The target is a DUF2703 domain-containing protein from Chloroflexota.

Target sequence: MEKIQFLFIEECPSTEQTWNDLLDCLNILGITIQPERIAIQDDFEAEFHCFQGSPSIKVDGVDLWKRDQAEFHMGYRSYTTPDGLSDRPTQEMLTDQLKLHL

Starting nanobody, numbered sequentially along the chain: QVQLQESGGGLVQAGGSLRLSCAASEHNDSIGIVGWFRQAPGKEREFVAAILLTSDRAYYADSVKGRFTISRDNAKRTQYLQMSSLKPEDTAVYYCAAATPNGSPYNVDSWDYWGQGTQVTVSS

A model of the two together, with the target as the first chain:
């Protein structure tokens, strides 16, 4: 694990909670890598990053919940959680995915 | 190592057209985007146009939209910049570039491979 990227849209209401959950997960796991915040501002940036919607987390260039997509654009994504569809992952989901990269 | 070589630069009168070419020395599967930057004397290198290799979608700087067209020929590992309605302010050294996506596409530091540059001069 060399690089962690947090990708978001400025208007995304889930940004700060997801960011804080990410920081908490990294601290609990003893991961000292500082995640980079990347604000996606247009469709060109979305395509350049293979952005799957706000918010997203990538480890070493790969989205933690990667789905096959032909096109990438500005937008939001949904997460399937134990409590149903959500606009952000749970802290447990983040922790479980990050553990797979240790 | 991928090496990029531009051609097609030159002197043209305002309102004229030029077509730039950029050939890659070899294939590299990790490259996902190719494009063009330009640098006028005393200015920083700036983004001009790019095309995504997976989708063929093209993106342009506002200053060139409607006048420039980027395209590519996969079989020849070559990209092209068709420049029309040229203005004196388009005078610059034009660089082709290629990248594996990382950071901002508008930032020169996000691009991994560069050509040597070709001069375009637009006279009034």
């Amino acid at each position: 694990m060399e690089k962690i990227q947090f990708l978001f849209i400025e208007e995304c209401p889930s940004t700060e909670q997801t960011w804080n959950d990410l920081l908490d997960c990294l601290n609990i796991l003893g991961i000292t890598i500082q995640p980079e915040r990347i604000a996606i501002q247009d469709d060109f940036e979305a395509e350049f990053h293979c952005f799957q919607g706000s918010p997203s987390i990538k480890v070493d260039g790969v989205d933690l919940w990667k789905r096959d997509q032909a096109e990438f654009h500005m937008g939001y994504r949904s997460y399937t959680t134990p409590d149903g569809l959500s606009d952000r992952p749970t802290q447990e989901m983040l922790t479980d995915q990050l553990k797979l990269h240790l | 190592q991928v090496q990029l070589q531009e051609s097609g630069g030159g002197l043209v009168q305002a309102g004229g057209s030029l077509r730039l070419s950029c050939a890659a020395s070899e294939h590299n599967d990790s490259i996902g985007i190719v494009g063009w930057f330009r640098q006028a004397p005393g200015k920083e290198r700036e983004f001009v146009a790019a095309i995504l290799l997976t989708s063929d979608r093209a993106y342009y700087a506002d200053s060139v939209k409607g006048r420039f067209t980027i395209s590519r020929d996969n079989a020849k590992r070559t990209q092209y910049l068709q420049m029309s309605s040229l203005k004196p302010e388009d005078t610059a050294v034009y660089y082709c570039a290629a990248a594996t996506p990382n950071g901002s596409p508008y930032n020169v530091d996000s691009w991994d491979y560069w050509g040597q540059g070709t001069q375009v001069t637009v006279s009034s």

Every structure and every change in binding described here is a computed prediction, with no measurement behind it.

The first candidate, L52K, replaces a CDR2 leucine that rests against target E47. Predicted affinity decreases, and the starting design remains the incumbent, the best so far. Lysine might be expected to pair with the glutamate, but no reliable binding geometry emerges, so the cause of the loss is unclear.

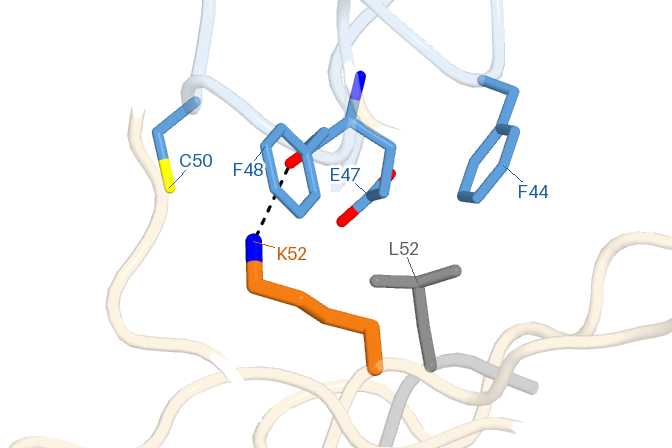
L52K beside target F44, E47, F48 and C50, with the old side chain gray, the new one orange and target residues blue. Each close-up shows one of several predicted models, with close polar atoms joined by dashes; the text goes by what most predictions agree on, which may be fewer bonds.

G103D alters a CDR3 glycine whose backbone hydrogen-bonds to target H49. The modelled interaction gets much weaker, and the nanobody cannot be placed with confidence. The loop may need glycine's small size or backbone freedom, or a carboxylate may be unwelcome on this acid-rich surface.

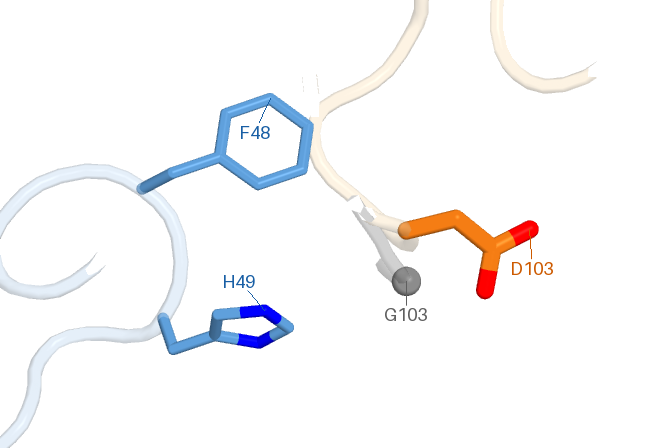
G103D with target F48 and H49.

Further along CDR3, P105S removes a proline that lies against target F44, E45 and F48. This candidate is predicted to bind more weakly. Its contacts are uncertain, but a polar hydroxyl is plausibly a poor substitute for hydrocarbon beside two aromatic rings.

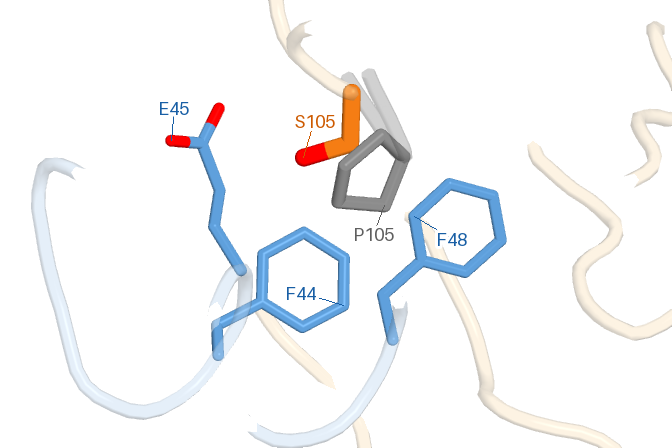
P105S near target F44, E45 and F48.

I33L/N102R changes both a CDR1 isoleucine touching target F44 and F48 and a CDR3 asparagine hydrogen-bonded to target K3. Predicted affinity increases, and the double mutant becomes the incumbent. L33 still meets both phenylalanines, while R102 gives up the bond to K3 and only grazes target Q5, E36, F48 and H49. Binder Y59 stops packing against target E47, but the backbones of binder P101 and G103 gain hydrogen bonds to target Q5 and E36, respectively. A better-seated CDR3 may explain the gain, which cannot be assigned to either mutation alone.

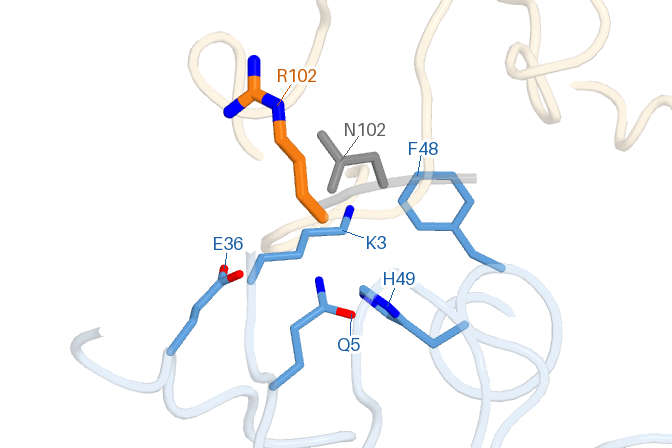
N102R among target K3, Q5, E36, F48 and H49.

In CDR2, Y59K replaces a tyrosine that touches target F44 and hydrogen-bonds to target E47. The mutation is predicted to stabilize the complex and is carried forward. K59 keeps the F44 contact and forms a salt bridge with target D42. Nearby packing shifts: binder L52 and R57 now reach F44 as binder F47 and Y106 leave it, R57 also meets target D43, and binder A99 leaves target F48. Lysine probably suits this site because it offers a hydrocarbon stem to the ring and a charged tip to the acid.

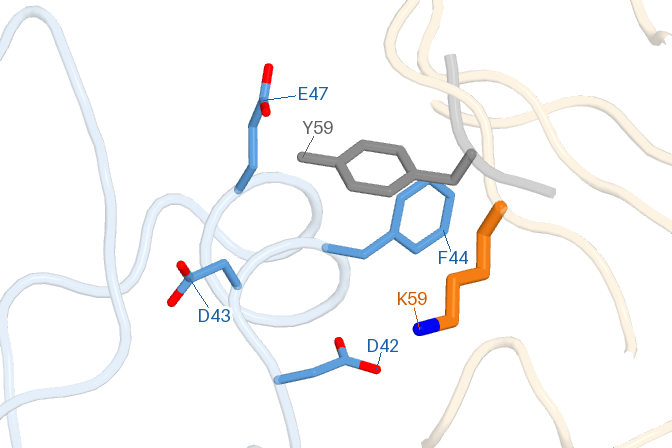
Y59K with target D42, D43, F44 and E47.

L52H returns to the CDR2 leucine, which by now contacts target F44, E47 and F48. Predicted affinity is essentially unchanged, so the incumbent stays. Histidine retains all these partners and adds a hydrogen bond to the F44 backbone, while binder R57 loses its packing against target D43 and F44. Gain and loss may cancel, and a new hydrogen bond must also repay the cost of displacing water.

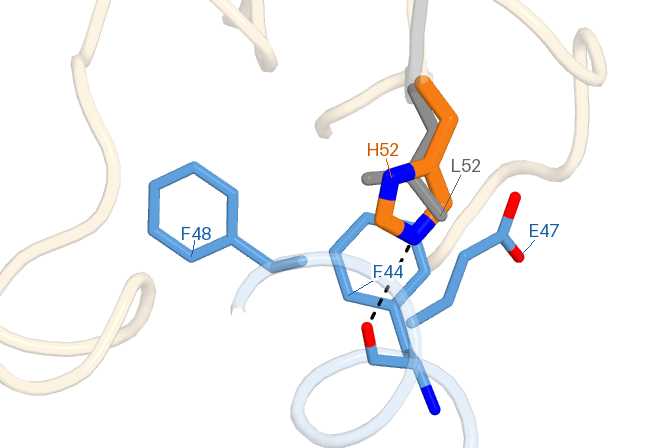
L52H beside target F44, E47 and F48.

L52H/P105A/V108A combines that mutation with two in CDR3, at the proline lying against target F44, E45 and F48 and at a valine with no lasting target contact. The modelled interaction gets stronger, and all three pass into the new incumbent. H52 makes the same contacts as before, at the same cost to R57, and A108 has no steady partner. A105 keeps the F48 contact and hydrogen-bonds to E45 through its backbone. Binder S104 gains a hydrogen bond to target Q41, and binder A99 and Y106 return to F48 and F44, respectively. Unlike proline, alanine has a backbone NH to donate, and unlike the serine tried earlier, its side chain is nonpolar. That is a plausible explanation, although P105A is not tested alone.

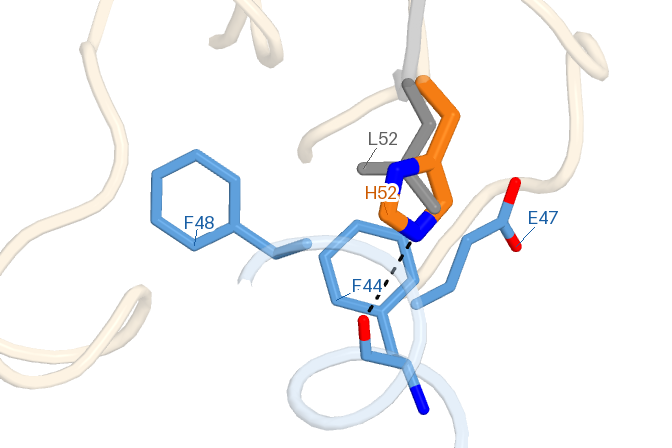
L52H in the triple mutant, with target F44, E47 and F48.

L33I/T100V/S104Y changes the leucine on target F44 and F48, a CDR3 threonine that brushes F48, and the serine hydrogen-bonded to target Q41 and E45. Predicted affinity decreases sharply. I33 and V100 keep their predecessors' contacts, whereas Y104 abandons both polar partners to lie against target A39 and hydrogen-bond to its backbone. Losing the serine's bonds is the most visible explanation, but the other mutations may contribute.

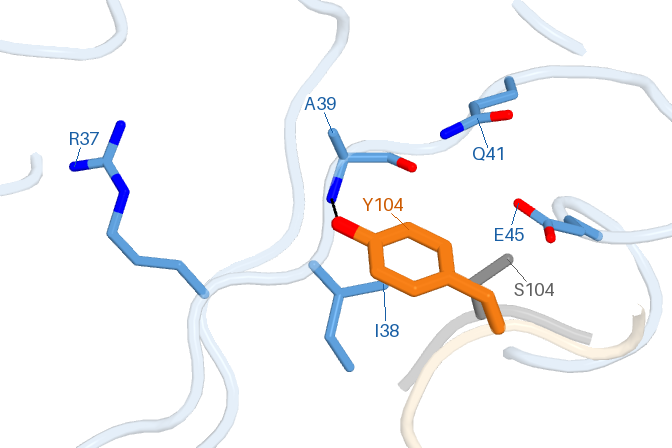
S104Y near target R37, I38, A39, Q41 and E45.

Y106D replaces a CDR3 tyrosine that hydrogen-bonds to target D42 and nestles against D42, F44 and E45. It is predicted to destabilize the complex severely. The aspartate loses those contacts and brings a negative charge close to E45, while the bonds from binder S104 to target Q41 and from binder A105 to E45 disappear. Lost packing and charge repulsion probably combine to unsettle this stretch of the loop.

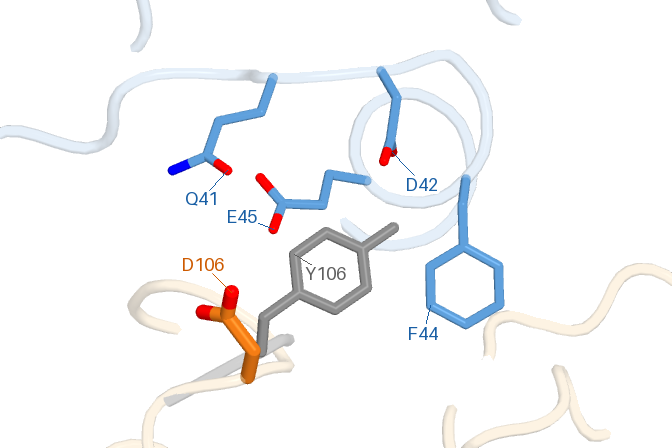
Y106D with target Q41, D42, F44 and E45.

In L33F/R57S, the mutations fall on the leucine touching target F44 and F48 and on a CDR2 arginine that forms salt bridges with target E47 and E71. The candidate is predicted to bind far more weakly. S57 offers only a hydrogen bond to E47. F33 reaches E47 as well as both phenylalanines, but binder H52 loses its hold on F44 and F48. The larger ring may crowd the histidine, an effect that cannot be separated from the loss of the salt bridges.

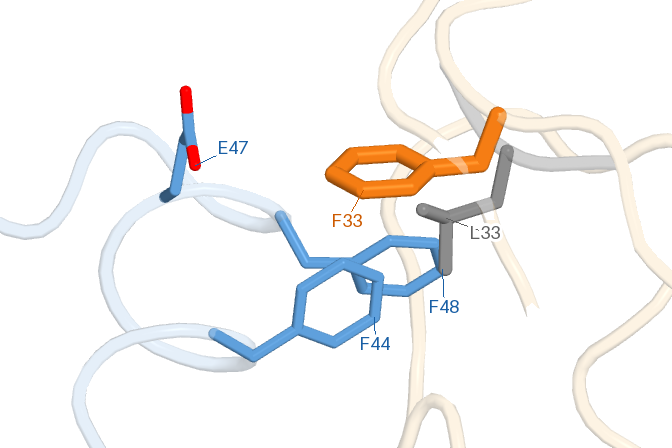
L33F beside target F44, E47 and F48.

G32A/L33Y/K59R alters the same leucine, the adjacent glycine that skims target F48, and the lysine that touches target F44 and pairs with target D42. The modelled interaction weakens greatly. A32 has no stable contact, and R59 stays on F44 without the salt bridge. Y33 touches target F44, E47 and F48 and hydrogen-bonds to the F48 backbone, yet binder H52 again lets go of both phenylalanines. The recurrence suggests that an aromatic residue at position 33 gains contacts at the histidine's expense.

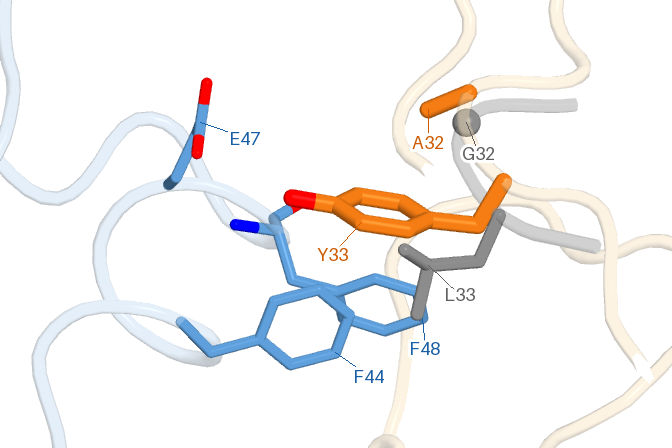
L33Y and G32A with target F44, E47 and F48.

L33V/T100V puts valine in place of both the leucine on target F44 and F48 and the threonine at the edge of F48. A large decrease in predicted affinity follows. Both valines keep the same partners, and binder R57 gains contacts with target D43 and F44, but the backbone bond from binder P101 to target Q5 is lost. These changes do not readily explain so large an effect.

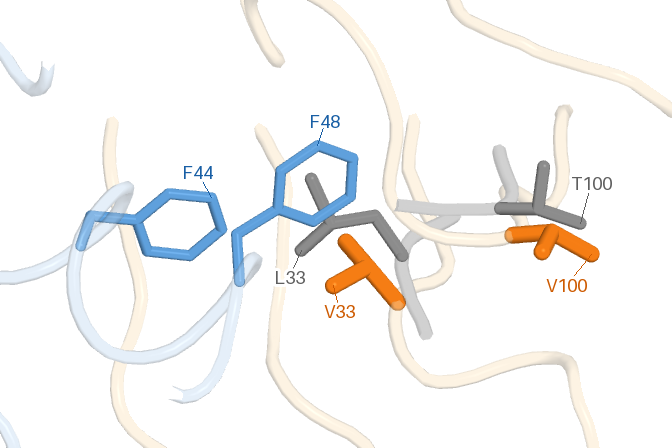
L33V and T100V near target F44 and F48.

H52R/R102I/Y106V replaces the histidine on target F44, E47 and F48, the arginine that lightly touches target Q5, E36, I38, F48 and H49, and the tyrosine on target D42, F44 and E45. Binding is predicted to be much weaker, with no dependable arrangement of the complex. Valine cannot supply the tyrosine's ring or hydroxyl, and arginine may fit position 52 poorly, but the individual costs are unknown.

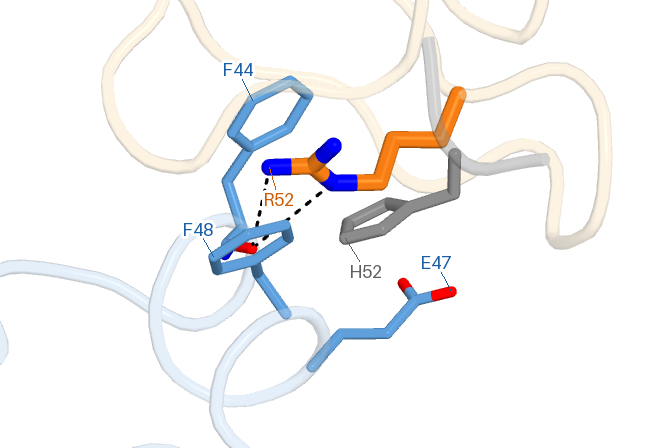
H52R beside target F44, E47 and F48.

G32Y/P101Y/Y106F changes the glycine bordering target F48, the proline that touches F48 and bonds through its backbone to target Q5, and the tyrosine hydrogen-bonded to target D42. Together the mutations are predicted to destabilize the complex greatly, and the new contacts cannot be assigned. Phenylalanine lacks the tyrosine's hydroxyl, but the two added rings could equally be responsible by overfilling the space around F48.

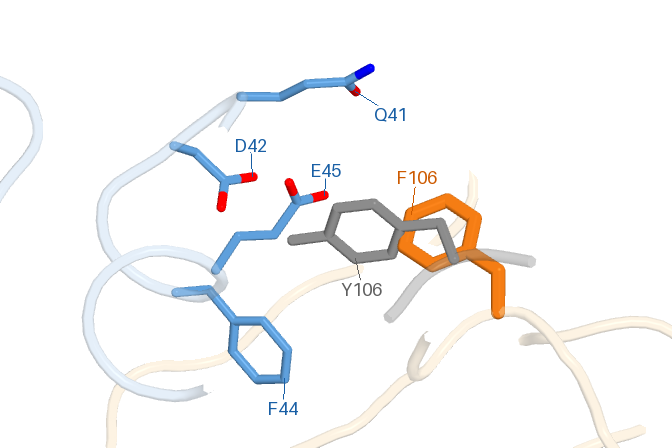
Y106F with target Q41, D42, F44 and E45.

H52R/K59Y/Y106T exchanges three residues that surround target F44: the histidine bonded to its backbone, and the lysine and tyrosine that also engage target D42. Predicted affinity falls steeply. No trustworthy placement is found, though it seems likely that removing both polar partners of D42 while reshaping the packing around F44 disturbs too much at once.

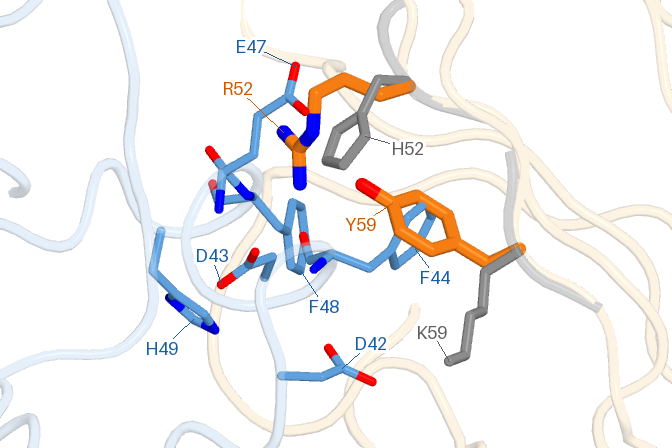
H52R and K59Y, laid onto the earlier design's pose, with target D42, D43, F44, E47, F48 and H49.

P101K changes only the CDR3 proline that contacts target F48 and Q5. The modelled interaction gets weaker. Lysine preserves both the F48 packing and the backbone bond to Q5, although binder A99 slips off F48. Proline's rigidity may help hold the loop in shape, a contribution that contacts alone would not reveal.

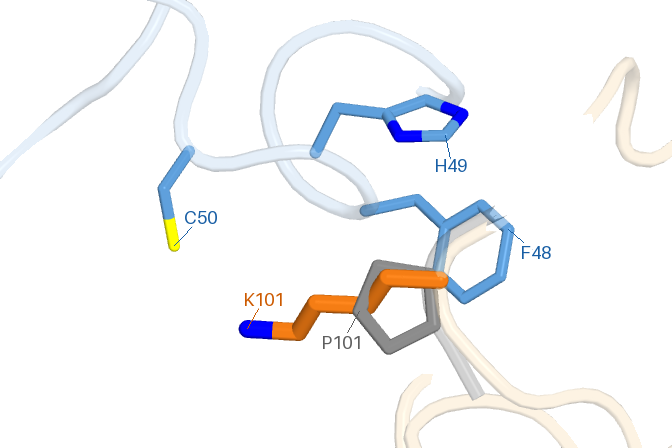
P101K near target F48, H49 and C50.

G32Y/A105H enlarges the glycine that grazes target F48 and the alanine that rests on F48 and bonds to target E45. This candidate is predicted to bind much more weakly, and its position on the target is uncertain. Crowding near F48 is a reasonable guess, with either ring a possible cause.

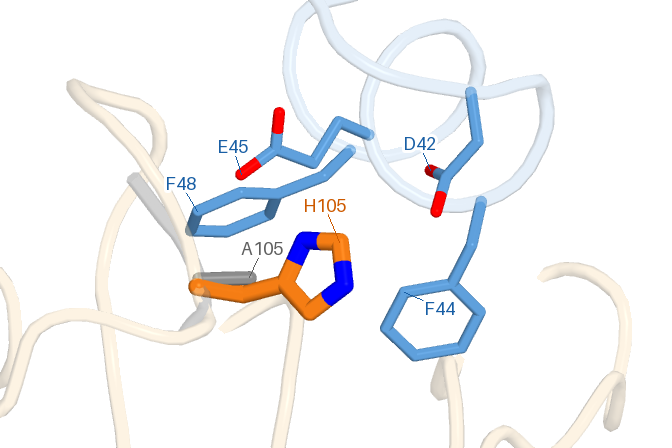
A105H, laid onto the earlier design's pose, with target D42, F44, E45 and F48.

The best design overall is therefore the incumbent carrying I33L/L52H/Y59K/N102R/P105A/V108A. It is predicted to bind far more tightly than the starting nanobody, and its interface is modelled with confidence.

Final sequence: QVQLQESGGGLVQAGGSLRLSCAASEHNDSIGLVGWFRQAPGKEREFVAAIHLTSDRAKYADSVKGRFTISRDNAKRTQYLQMSSLKPEDTAVYYCAAATPRGSAYNADSWDYWGQGTQVTVSS

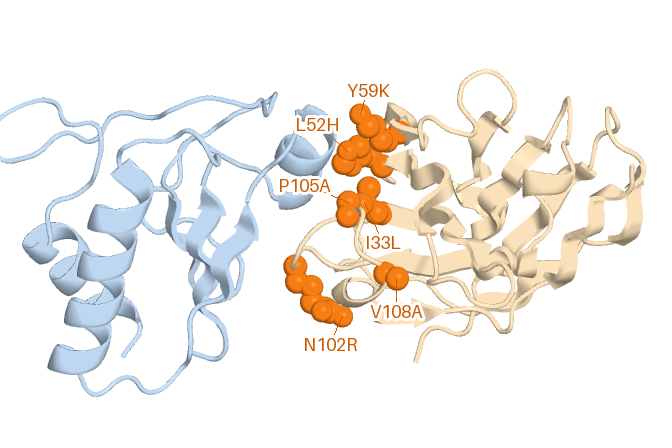
The whole final complex, with the target pale blue, the binder pale orange and the side chains that differ from the start as orange spheres.

The predictions favor a binder that surrounds target F44 and F48 with closely fitting side chains and supplies partners for the nearby acids. Binder L33 and H52 touch both rings, A50, K59 and Y106 cover F44, and A99, P101 and A105 cover F48. Leucine is the best-supported choice at position 33, while leucine and histidine serve about equally at 52. Around this core, binder K59 pairs with target D42, binder R57 pairs with target E47 and E71, and binder S55 adds a hydrogen bond to E47.

In CDR3, the favored pattern is proline at 101, glycine at 103, small residues at 104 and 105, and tyrosine at 106. This stretch hydrogen-bonds to target Q5, E36, Q41, D42, E45 and H49, often through its backbone, so its shape probably matters as much as its side chains.

Single mutations argue against aspartate at 103 or 106, serine at 105, and lysine at 52 or 101, so positive charge is not predicted to help everywhere on this acidic surface. Aromatic residues at 32, 33, 101, 104 or 105, valine at 33 or 100, and arginine at 52 also look best avoided, with the caution that each is tried only alongside other mutations.